The target was a Dabb family protein.

Target sequence: MIRNITLVRARSGHDRARMQDILAQLRAMRIRGMIGLWAGSDLGLREGNWDYGIVADLDDAEAYRRYDTDAEHNRIRGELAPLVEQIARSQIEV

Starting nanobody, numbered sequentially along the chain: QVQLVESGGGLVQPGRSLRLSCAASGYTGTFNFMAWYRQAPGKQRELVASIFSDGTTNYADSVKGRFTISRDNGKNTVYLQMNSLKPEDTAVYYCNVDLGKYWGQGTQVTVSS

Here is the predicted structure of the unmutated complex.
């Protein structure tokens, strides 16, 4: 199983309500081979944290490719892009 | 390491055209998301245009109908055709792949008579 971890640093002054709607749309996605998706705002438990986290668990590399090229996912990414300053990613085996 | 190299910027008169290119290297796959952002002096960097590997595109309202984004998936290269340039388009243009993960160093576009 692949755990796909994405950290988001948002633009200064971004629309927080719109960001929450985008995260909700991500959580609602259903893609063959995606086990689950968790997304939310950083809790601020340590200084310097990124603003949002997105975790998707995927069966394998083929499930990841379906996830990464999914049309609804791409539409949501298009809404996300104007709000994003920077992204970091790590993909681990679990 | 992933590296992005922008080219095609310059000084042009209003109403003229420029074509920007950005080649990504150091990655063996195809990036799904590729984009152009710009930053004018004293302003935040803003999205100009984006394109996904499936051909889905998005444009800022200020450039819609004048700018066209395109890509060559085999070369991990993204292009921005900028027509009918205006002084308001003056900015440093940055290539971005993977939704803000990788950024180029930028190329200057100056539109002035």
């Amino acid at each position: 199983m692949i755990r796909n971890i994405t950290l988001v640093r948002a633009r200064s002054g971004h629309d927080r309500a719109r960001m929450q709607d985008i995260l909700a749309q991500l959580r609602a996605m259903r893609i063959r081979g995606m086990i689950g998706l968790w997304a939310g705002s950083d809790l601020g438990l340590r200084e310097g944290n990124w603003d949002y986290g997105i975790v998707a668990d995927l069966d394998d590399a083929e499930a990841y490719r379906r996830y990464d090229t999914d049309a609804e996912h791409n539409r949501i990414r298009g809404e996300l892009a104007p709000l994003v300053e920077q992204i970091a990613r790590s993909q681990i085996e679990v | 390491q992933v590296q992005l190299v922008e080219s095609g910027g310059g000084l042009v008169q209003p109403g003229r055209s420029l074509r920007l290119s950005c080649a990504a290297s150091g990655y063996t796959g195809t990036f799904n998301f590729m984009a152009w952002y710009r930053q004018a002096p004293g302003k935040q960097r803003e999205l100009v245009a984006s394109i996904f590997s499936d051909g889905t595109t998005n444009y800022a309202d200020s450039v819609k109908g004048r700018f066209t984004i395109s890509r060559d998936n085999g070369k991990n290269t993204v292009y921005l055709q900028m027509n009918s340039l205006k002084p308001e388009d003056t900015a440093v243009y940055y290539c971005n792949v993977d939704l803000g993960k990788y950024w180029g160093q930028g190329t200057q576009v100056t539109v002035s008579s």

All structures and binding effects here were computed, and only experiments could confirm them.

In the p.Phe52Tyr variant of round 1, predicted recognition of the target was poorer than in the reference, meaning the best design so far. The binder's Phe52, in CDR2, had rested against Asn74, Arg77 and Gly78 on a target helix. Tyrosine adds only a hydroxyl to the ring tip, which may have lacked room, but the variant could not be placed reliably enough to tell. Phe52 stayed.

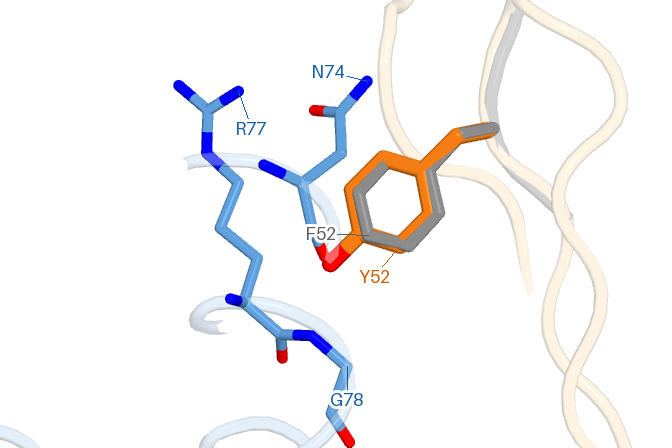
The p.Phe52Tyr variant is laid onto the earlier design's pose, with the old side chain in gray, the new one in orange and target Asn74, Arg77 and Gly78 in blue. The close-ups each come from a single predicted structure, whose polar contacts are dashed; the text follows the consensus of the predictions, so the two can differ.

In round 2, making p.Asp98Phe and p.Gly100Thr together in CDR3 decreased the binder's predicted affinity. Asp98 had formed a salt bridge with target Arg89, while Gly100 had grazed the target's Glu85, Gln86 and Ile87. The variant had no dependable pose. Phenylalanine cannot replace a charge pair, and threonine restricts a backbone that glycine leaves flexible, so either swap could have been responsible. Both were dropped.

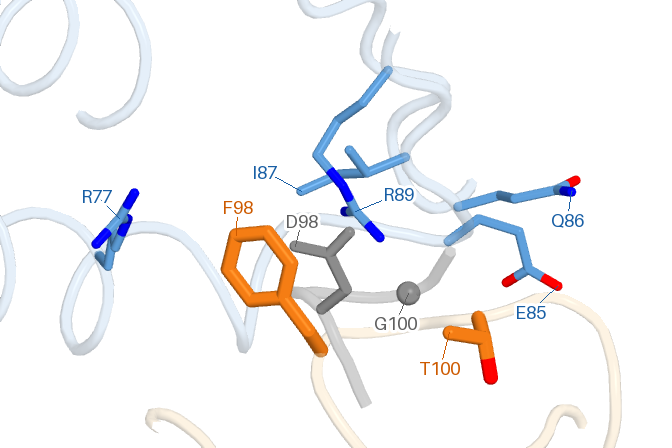
The p.Asp98Phe and p.Gly100Thr swaps are shown with target Arg77, Glu85, Gln86, Ile87 and Arg89.

Next to the reference, round 3's p.Asn32Ser variant was predicted to bind about equally well. Asn32, in CDR1, had hydrogen-bonded to target Asn74 and the backbone of target Asp68. The shorter serine only brushed the target's Asp68 and Arg77, and the binder's Gln44 also lost its bond to the backbone of target Ser12. Those bonds apparently contributed little overall, but with nothing gained, Asn32 was retained.

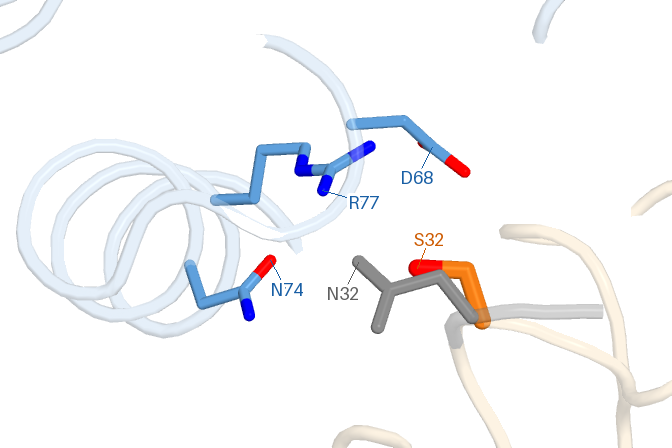
The p.Asn32Ser swap is shown beside target Asp68, Asn74 and Arg77.

Round 4's p.Phe52Ile was likely detrimental to binding, by prediction, relative to the reference. The ring's packing on target Asn74, Arg77 and Gly78 gave way to an uncertain pose. Isoleucine is shorter and branches close to the backbone, so it may have fitted the helix poorly while offering its polar groups nothing. It was not kept.

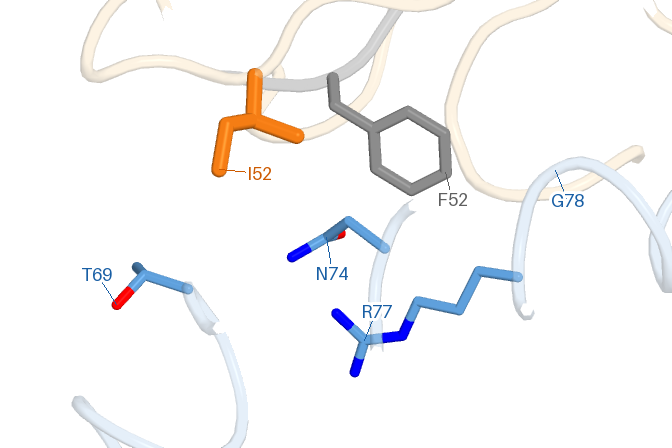
The p.Phe52Ile swap is shown with target Thr69, Asn74, Arg77 and Gly78.

In round 5's variant, carrying p.Asn32Asp and p.Ser53Lys, modelled recognition was poorer than in the reference. The binder's Asn32 had bonded to target Asp68 and Asn74, whereas Ser53, in CDR2, had no consistent contact. No trustworthy pose emerged. A new negative charge near target Asp68 was one plausible cause, though the lysine's effect could not be separated out. Neither swap went forward.

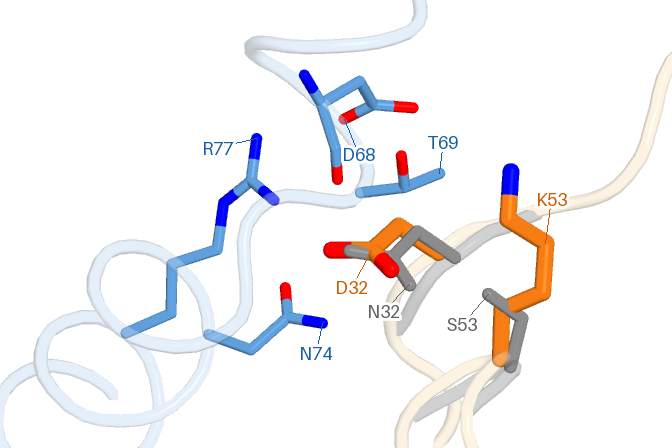
The p.Asn32Asp and p.Ser53Lys variant is laid onto the earlier design's pose near target Asp68, Thr69, Asn74 and Arg77.

The p.Phe52Trp change in round 6 lowered the binder's computed affinity. Where phenylalanine had lain on target Asn74, Arg77 and Gly78, tryptophan gave no clear placement. Together with the tyrosine result, this suggested that a larger aromatic group did not suit this patch of helix. The reference was unchanged.

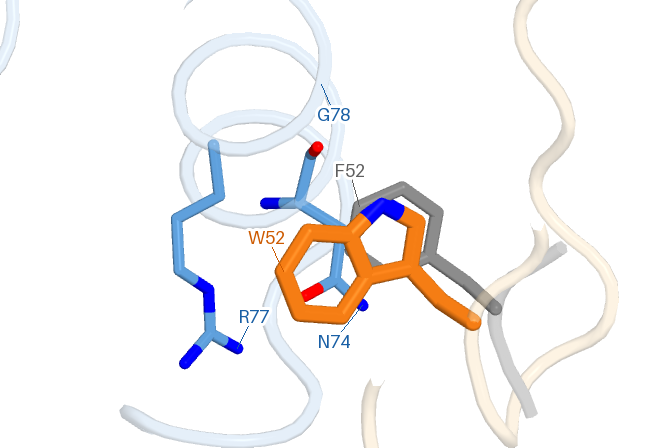
The p.Phe52Trp swap is shown against target Asn74, Arg77 and Gly78.

Compared with the reference, the p.Leu99Ile variant of round 7 was expected to bind better. Leu99, in CDR3, had packed against the target's Arg77, Ala81 and Ile87. Isoleucine preserved those contacts and also reached target Val84. Since the two side chains match in size and are both hydrophobic, the gain probably came from shape, with the shifted branch fitting better between helix and strand. This became the reference.

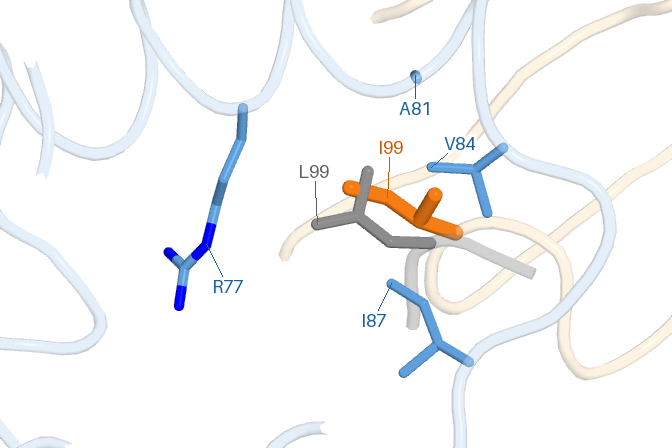
The p.Leu99Ile swap is shown among target Arg77, Ala81, Val84 and Ile87.

In round 8, p.Asn58Asp was predicted to be detrimental to binding. The binder's Asn58, in CDR2, had packed on target Gly78, and aspartate made only a glancing contact there. The shapes are nearly identical, so the cost may have come from holding a charge against a surface with no partner for it. Asn58 remained.

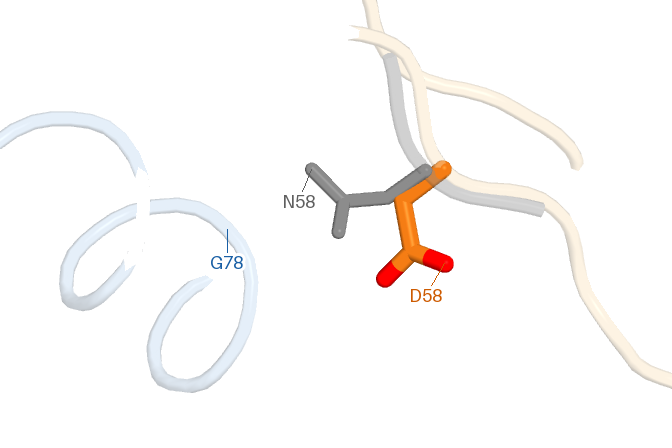
The p.Asn58Asp swap is shown next to target Gly78.

In round 9's p.Phe33Gly variant, computed recognition fell below that of the reference. Phe33, in CDR1, had covered target Ala81, and glycine made no lasting contact. Removing the ring presumably uncovered a small hydrophobic patch and may also have loosened the loop. The swap was discarded.

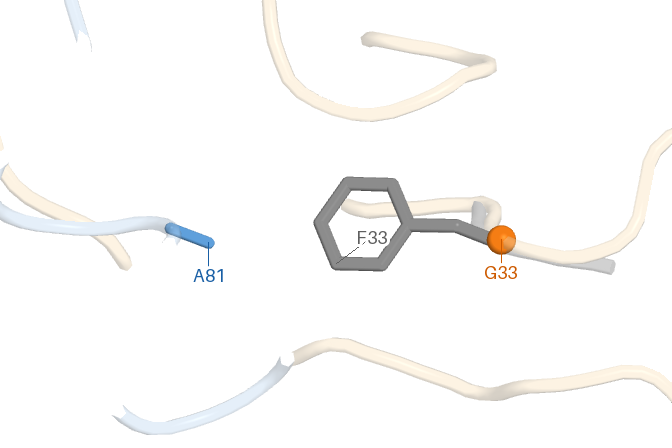
The p.Phe33Gly swap is shown with target Ala81.

Within the binder, round 10's p.Phe52Gln change increased predicted affinity. Phenylalanine had simply packed on target Asn74, Arg77 and Gly78. Glutamine still packed on Asn74 and Arg77, and added hydrogen bonds to Arg77 and the Asn74 backbone. Elsewhere, the binder's Phe33 gained contact with target Arg77, while its Tyr37 lost a bond to the backbone of target Ala81. A slim, flexible amide seemed to satisfy polar groups that the rings and isoleucine had not. Gln52 joined Ile99 in the reference.

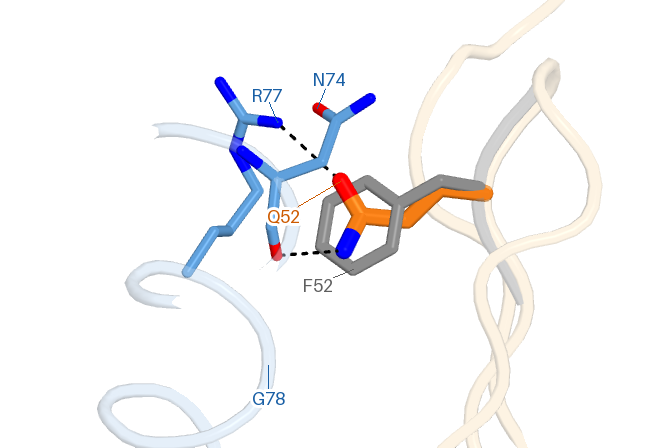
The p.Phe52Gln swap is shown with target Asn74, Arg77 and Gly78.

Next to that reference, round 11's variant with p.Gln52Leu and p.Thr56Leu was predicted to bind far worse. Leucine could not make Gln52's hydrogen bonds to target Asn74 and Arg77, and Thr56, also in CDR2, had been only lightly in touch with that Asn74. The pose became unreliable. Losing the amide was a reasonable explanation, although the second leucine may have contributed. Both were rejected.

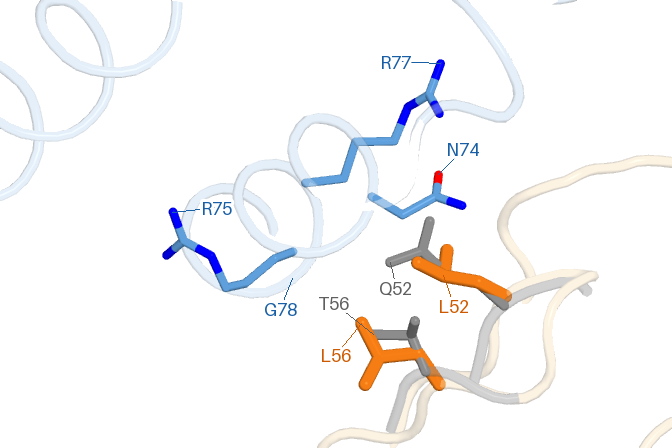
The p.Gln52Leu and p.Thr56Leu swaps are shown near target Asn74, Arg75, Arg77 and Gly78.

Round 12's p.Thr57Ile was likely unfavorable for binding, according to the prediction. Neither side chain at this CDR2 position held a contact with the target. Elsewhere, binder Tyr37 regained its bond to target Ala81, and binder Gln44 packed on target Ser12. The binder's Ile99 picked up target Leu80 but lost Arg77 and Val84. These mixed shifts did not clearly explain the decline, and Thr57 stayed.

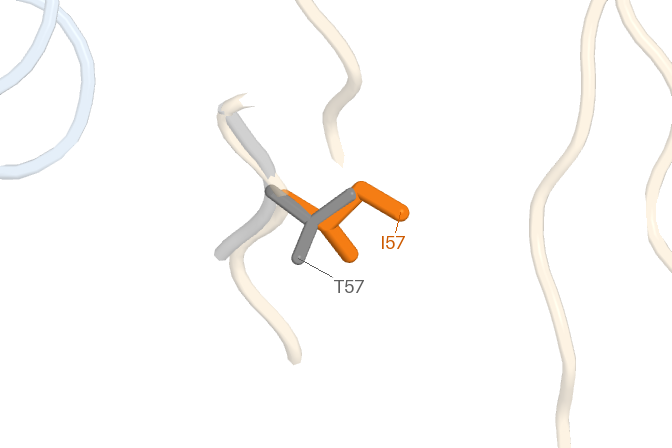
The p.Thr57Ile swap is shown, with no target residue close enough to draw.

With p.Asp98Leu and p.Gly100Glu in round 13, predicted recognition was far poorer than in the reference. The binder's Asp98 had paired with target Arg89, and its Gly100 had skimmed target Glu85. No convincing pose was found. The variant both removed the salt bridge and put an acid near another acid, so either could have hurt. Neither swap was adopted.

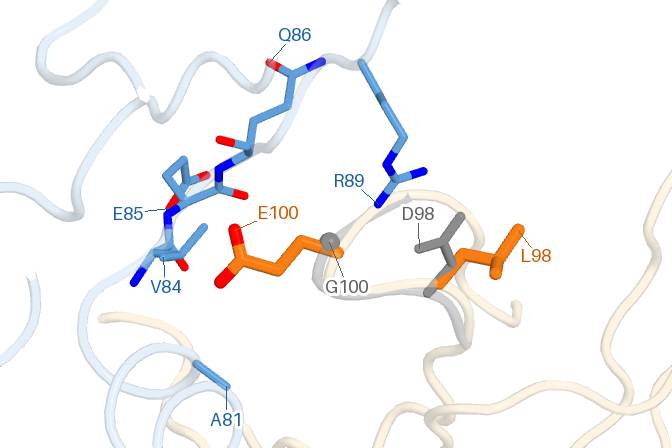
The p.Asp98Leu and p.Gly100Glu variant is laid onto the earlier design's pose beside target Ala81, Val84, Glu85, Gln86 and Arg89.

In round 14, p.Thr28Ser and p.Lys101Thr together greatly increased the binder's predicted affinity. Position 28, in CDR1, had no stable contact before or after. Lys101, in CDR3, had none in the reference either, though in the starting design it had sat near the like-charged target Arg89. Thr101 made a backbone hydrogen bond to target Gln86. The binder's Tyr37 and Arg45 gained bonds to the backbones of target Ala81 and Glu85, respectively, and its Gln44 packed on target Ser12, while its Ile99 lost target Val84. Relief of repulsion may have let CDR3 settle against the strand, but this round alone could not divide the credit. Both swaps were carried forward.

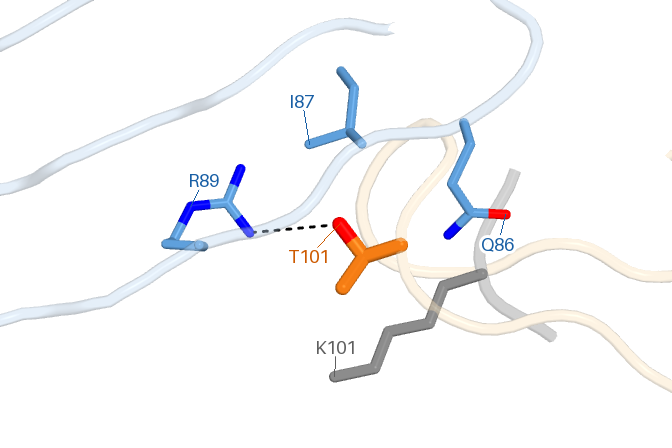
The p.Lys101Thr swap is shown with target Gln86, Ile87 and Arg89.

Against the updated reference, round 15's p.Asn32Asp variant was expected to bind far worse. The binder's Asn32 had bonded to target Asn74 and the Asp68 backbone, and aspartate left the pose unresolved. Serine had given up those bonds at little cost, so charge was the likelier problem, with a carboxylate placed near the target's acidic Asp68. Asn32 was kept.

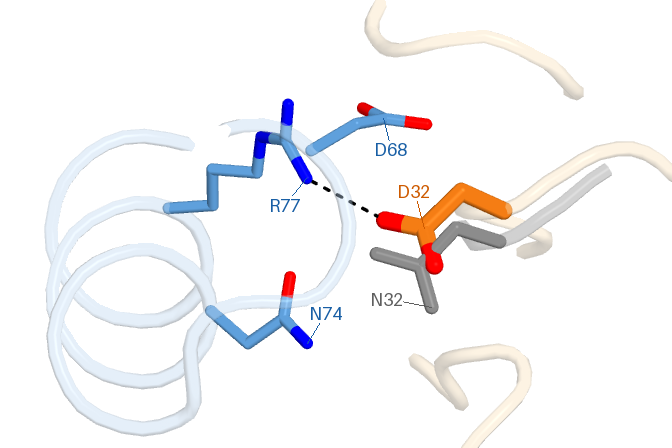
The p.Asn32Asp swap is shown near target Asp68, Asn74 and Arg77.

Round 16 revisited p.Thr57Ile, which was predicted to benefit binding relative to the reference. Position 57 again made no steady contact, but the binder's nearby Asp54 gained packing on target Asn74. An indirect adjustment of CDR2 was possible, though the contacts did not establish why this differed from round 12. The effect seemed to depend on the background, which now included Ser28 and Thr101. Ile57 entered the reference.

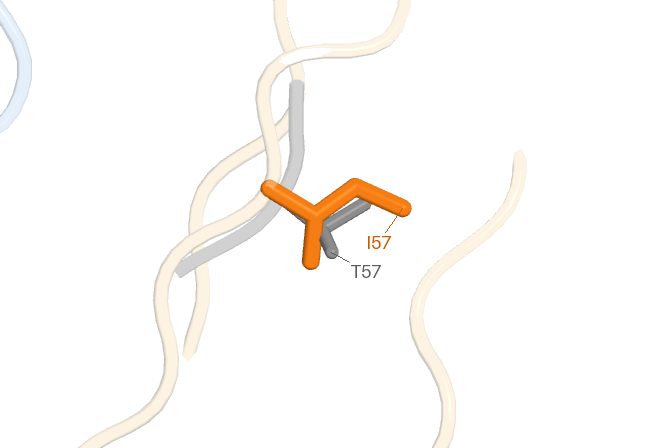
The p.Thr57Ile swap is shown without target residues, as none lies close enough.

In the p.Thr101Lys variant of round 17, modelled recognition was far poorer than in the reference. Thr101's backbone bond to target Gln86 disappeared, and lysine sat close to the positive target Arg89. The binder also lost the bonds from Gly100 to target Gln86 and from Arg45 to the target's Glu85 backbone, plus Ile99's packing on target Arg77. This reversal isolated position 101, supporting it as a major source of round 14's gain, probably through removal of repulsion. Thr101 stayed.

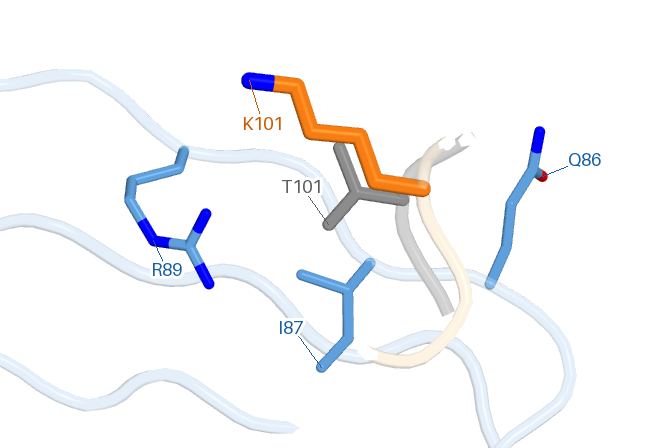
The p.Thr101Lys swap is shown beside target Gln86, Ile87 and Arg89.

Round 18's p.Ile99Gln change sharply decreased the binder's computed affinity. Isoleucine had packed on target Arg77, Leu80, Ala81 and Ile87, whereas glutamine retained only Ile87. The binder's Asp98 gained a backbone bond to target Arg89, but its Tyr37 lost the bond to target Ala81, and its Arg45 lost both the backbone bond and the salt bridge to target Glu85. A polar amide evidently suited this largely hydrophobic site poorly, and Ile99 was retained.

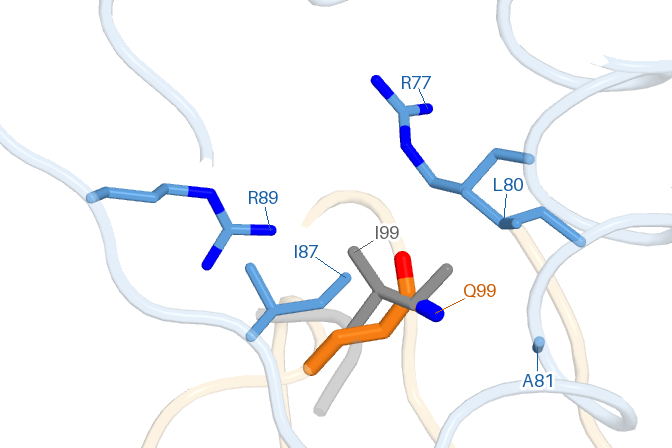
The p.Ile99Gln swap is shown among target Arg77, Leu80, Ala81, Ile87 and Arg89.

The best design overall came from round 16 and carried p.Thr28Ser, p.Phe52Gln, p.Thr57Ile, p.Leu99Ile and p.Lys101Thr. It had a confidently modelled interface and was predicted to bind far better than the start.

Final sequence: QVQLVESGGGLVQPGRSLRLSCAASGYSGTFNFMAWYRQAPGKQRELVASIQSDGTINYADSVKGRFTISRDNGKNTVYLQMNSLKPEDTAVYYCNVDIGTYWGQGTQVTVSS

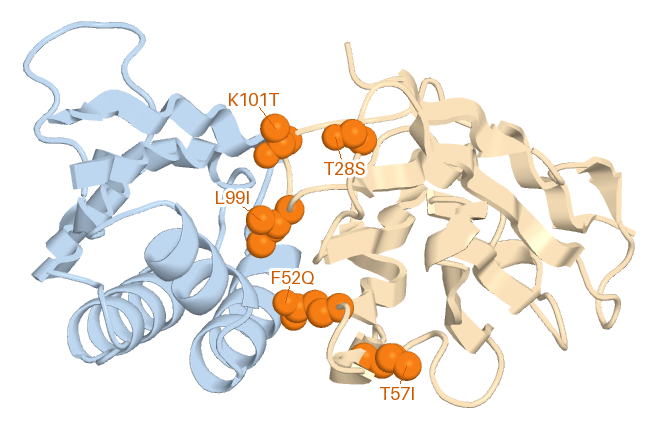
The whole final complex is shown with the target in pale blue, the binder in pale orange and side chains that differ from the start as orange spheres.

Along the target's helical face, the predictions favored hydrophobic packing with polar partners beside it. That meant isoleucine at binder position 99 against target Arg77, Leu80, Ala81 and Ile87, a ring at 33 over Ala81, and glutamine at 52 bonding to Asn74 and Arg77. Neutral polar residues suited binder positions 32 and 58. Ile57 helped only in the later background, and Ser28 was never tested alone.

Along the target strand, the predictions favored a small, uncharged threonine at binder position 101 and keeping Asp98 opposite target Arg89, with Gly100 bonding through its backbone to target Gln86 and Ile87, although 98 and 100 were only changed together. The binder's framework residues Tyr37, Gln44, Arg45, Leu47 and Trp103 also made contacts but were never varied. The choices to avoid, by these predictions, were acids at 32 and 58, lysine at 101, glutamine at 99, glycine at 33, and larger rings or aliphatic side chains at 52.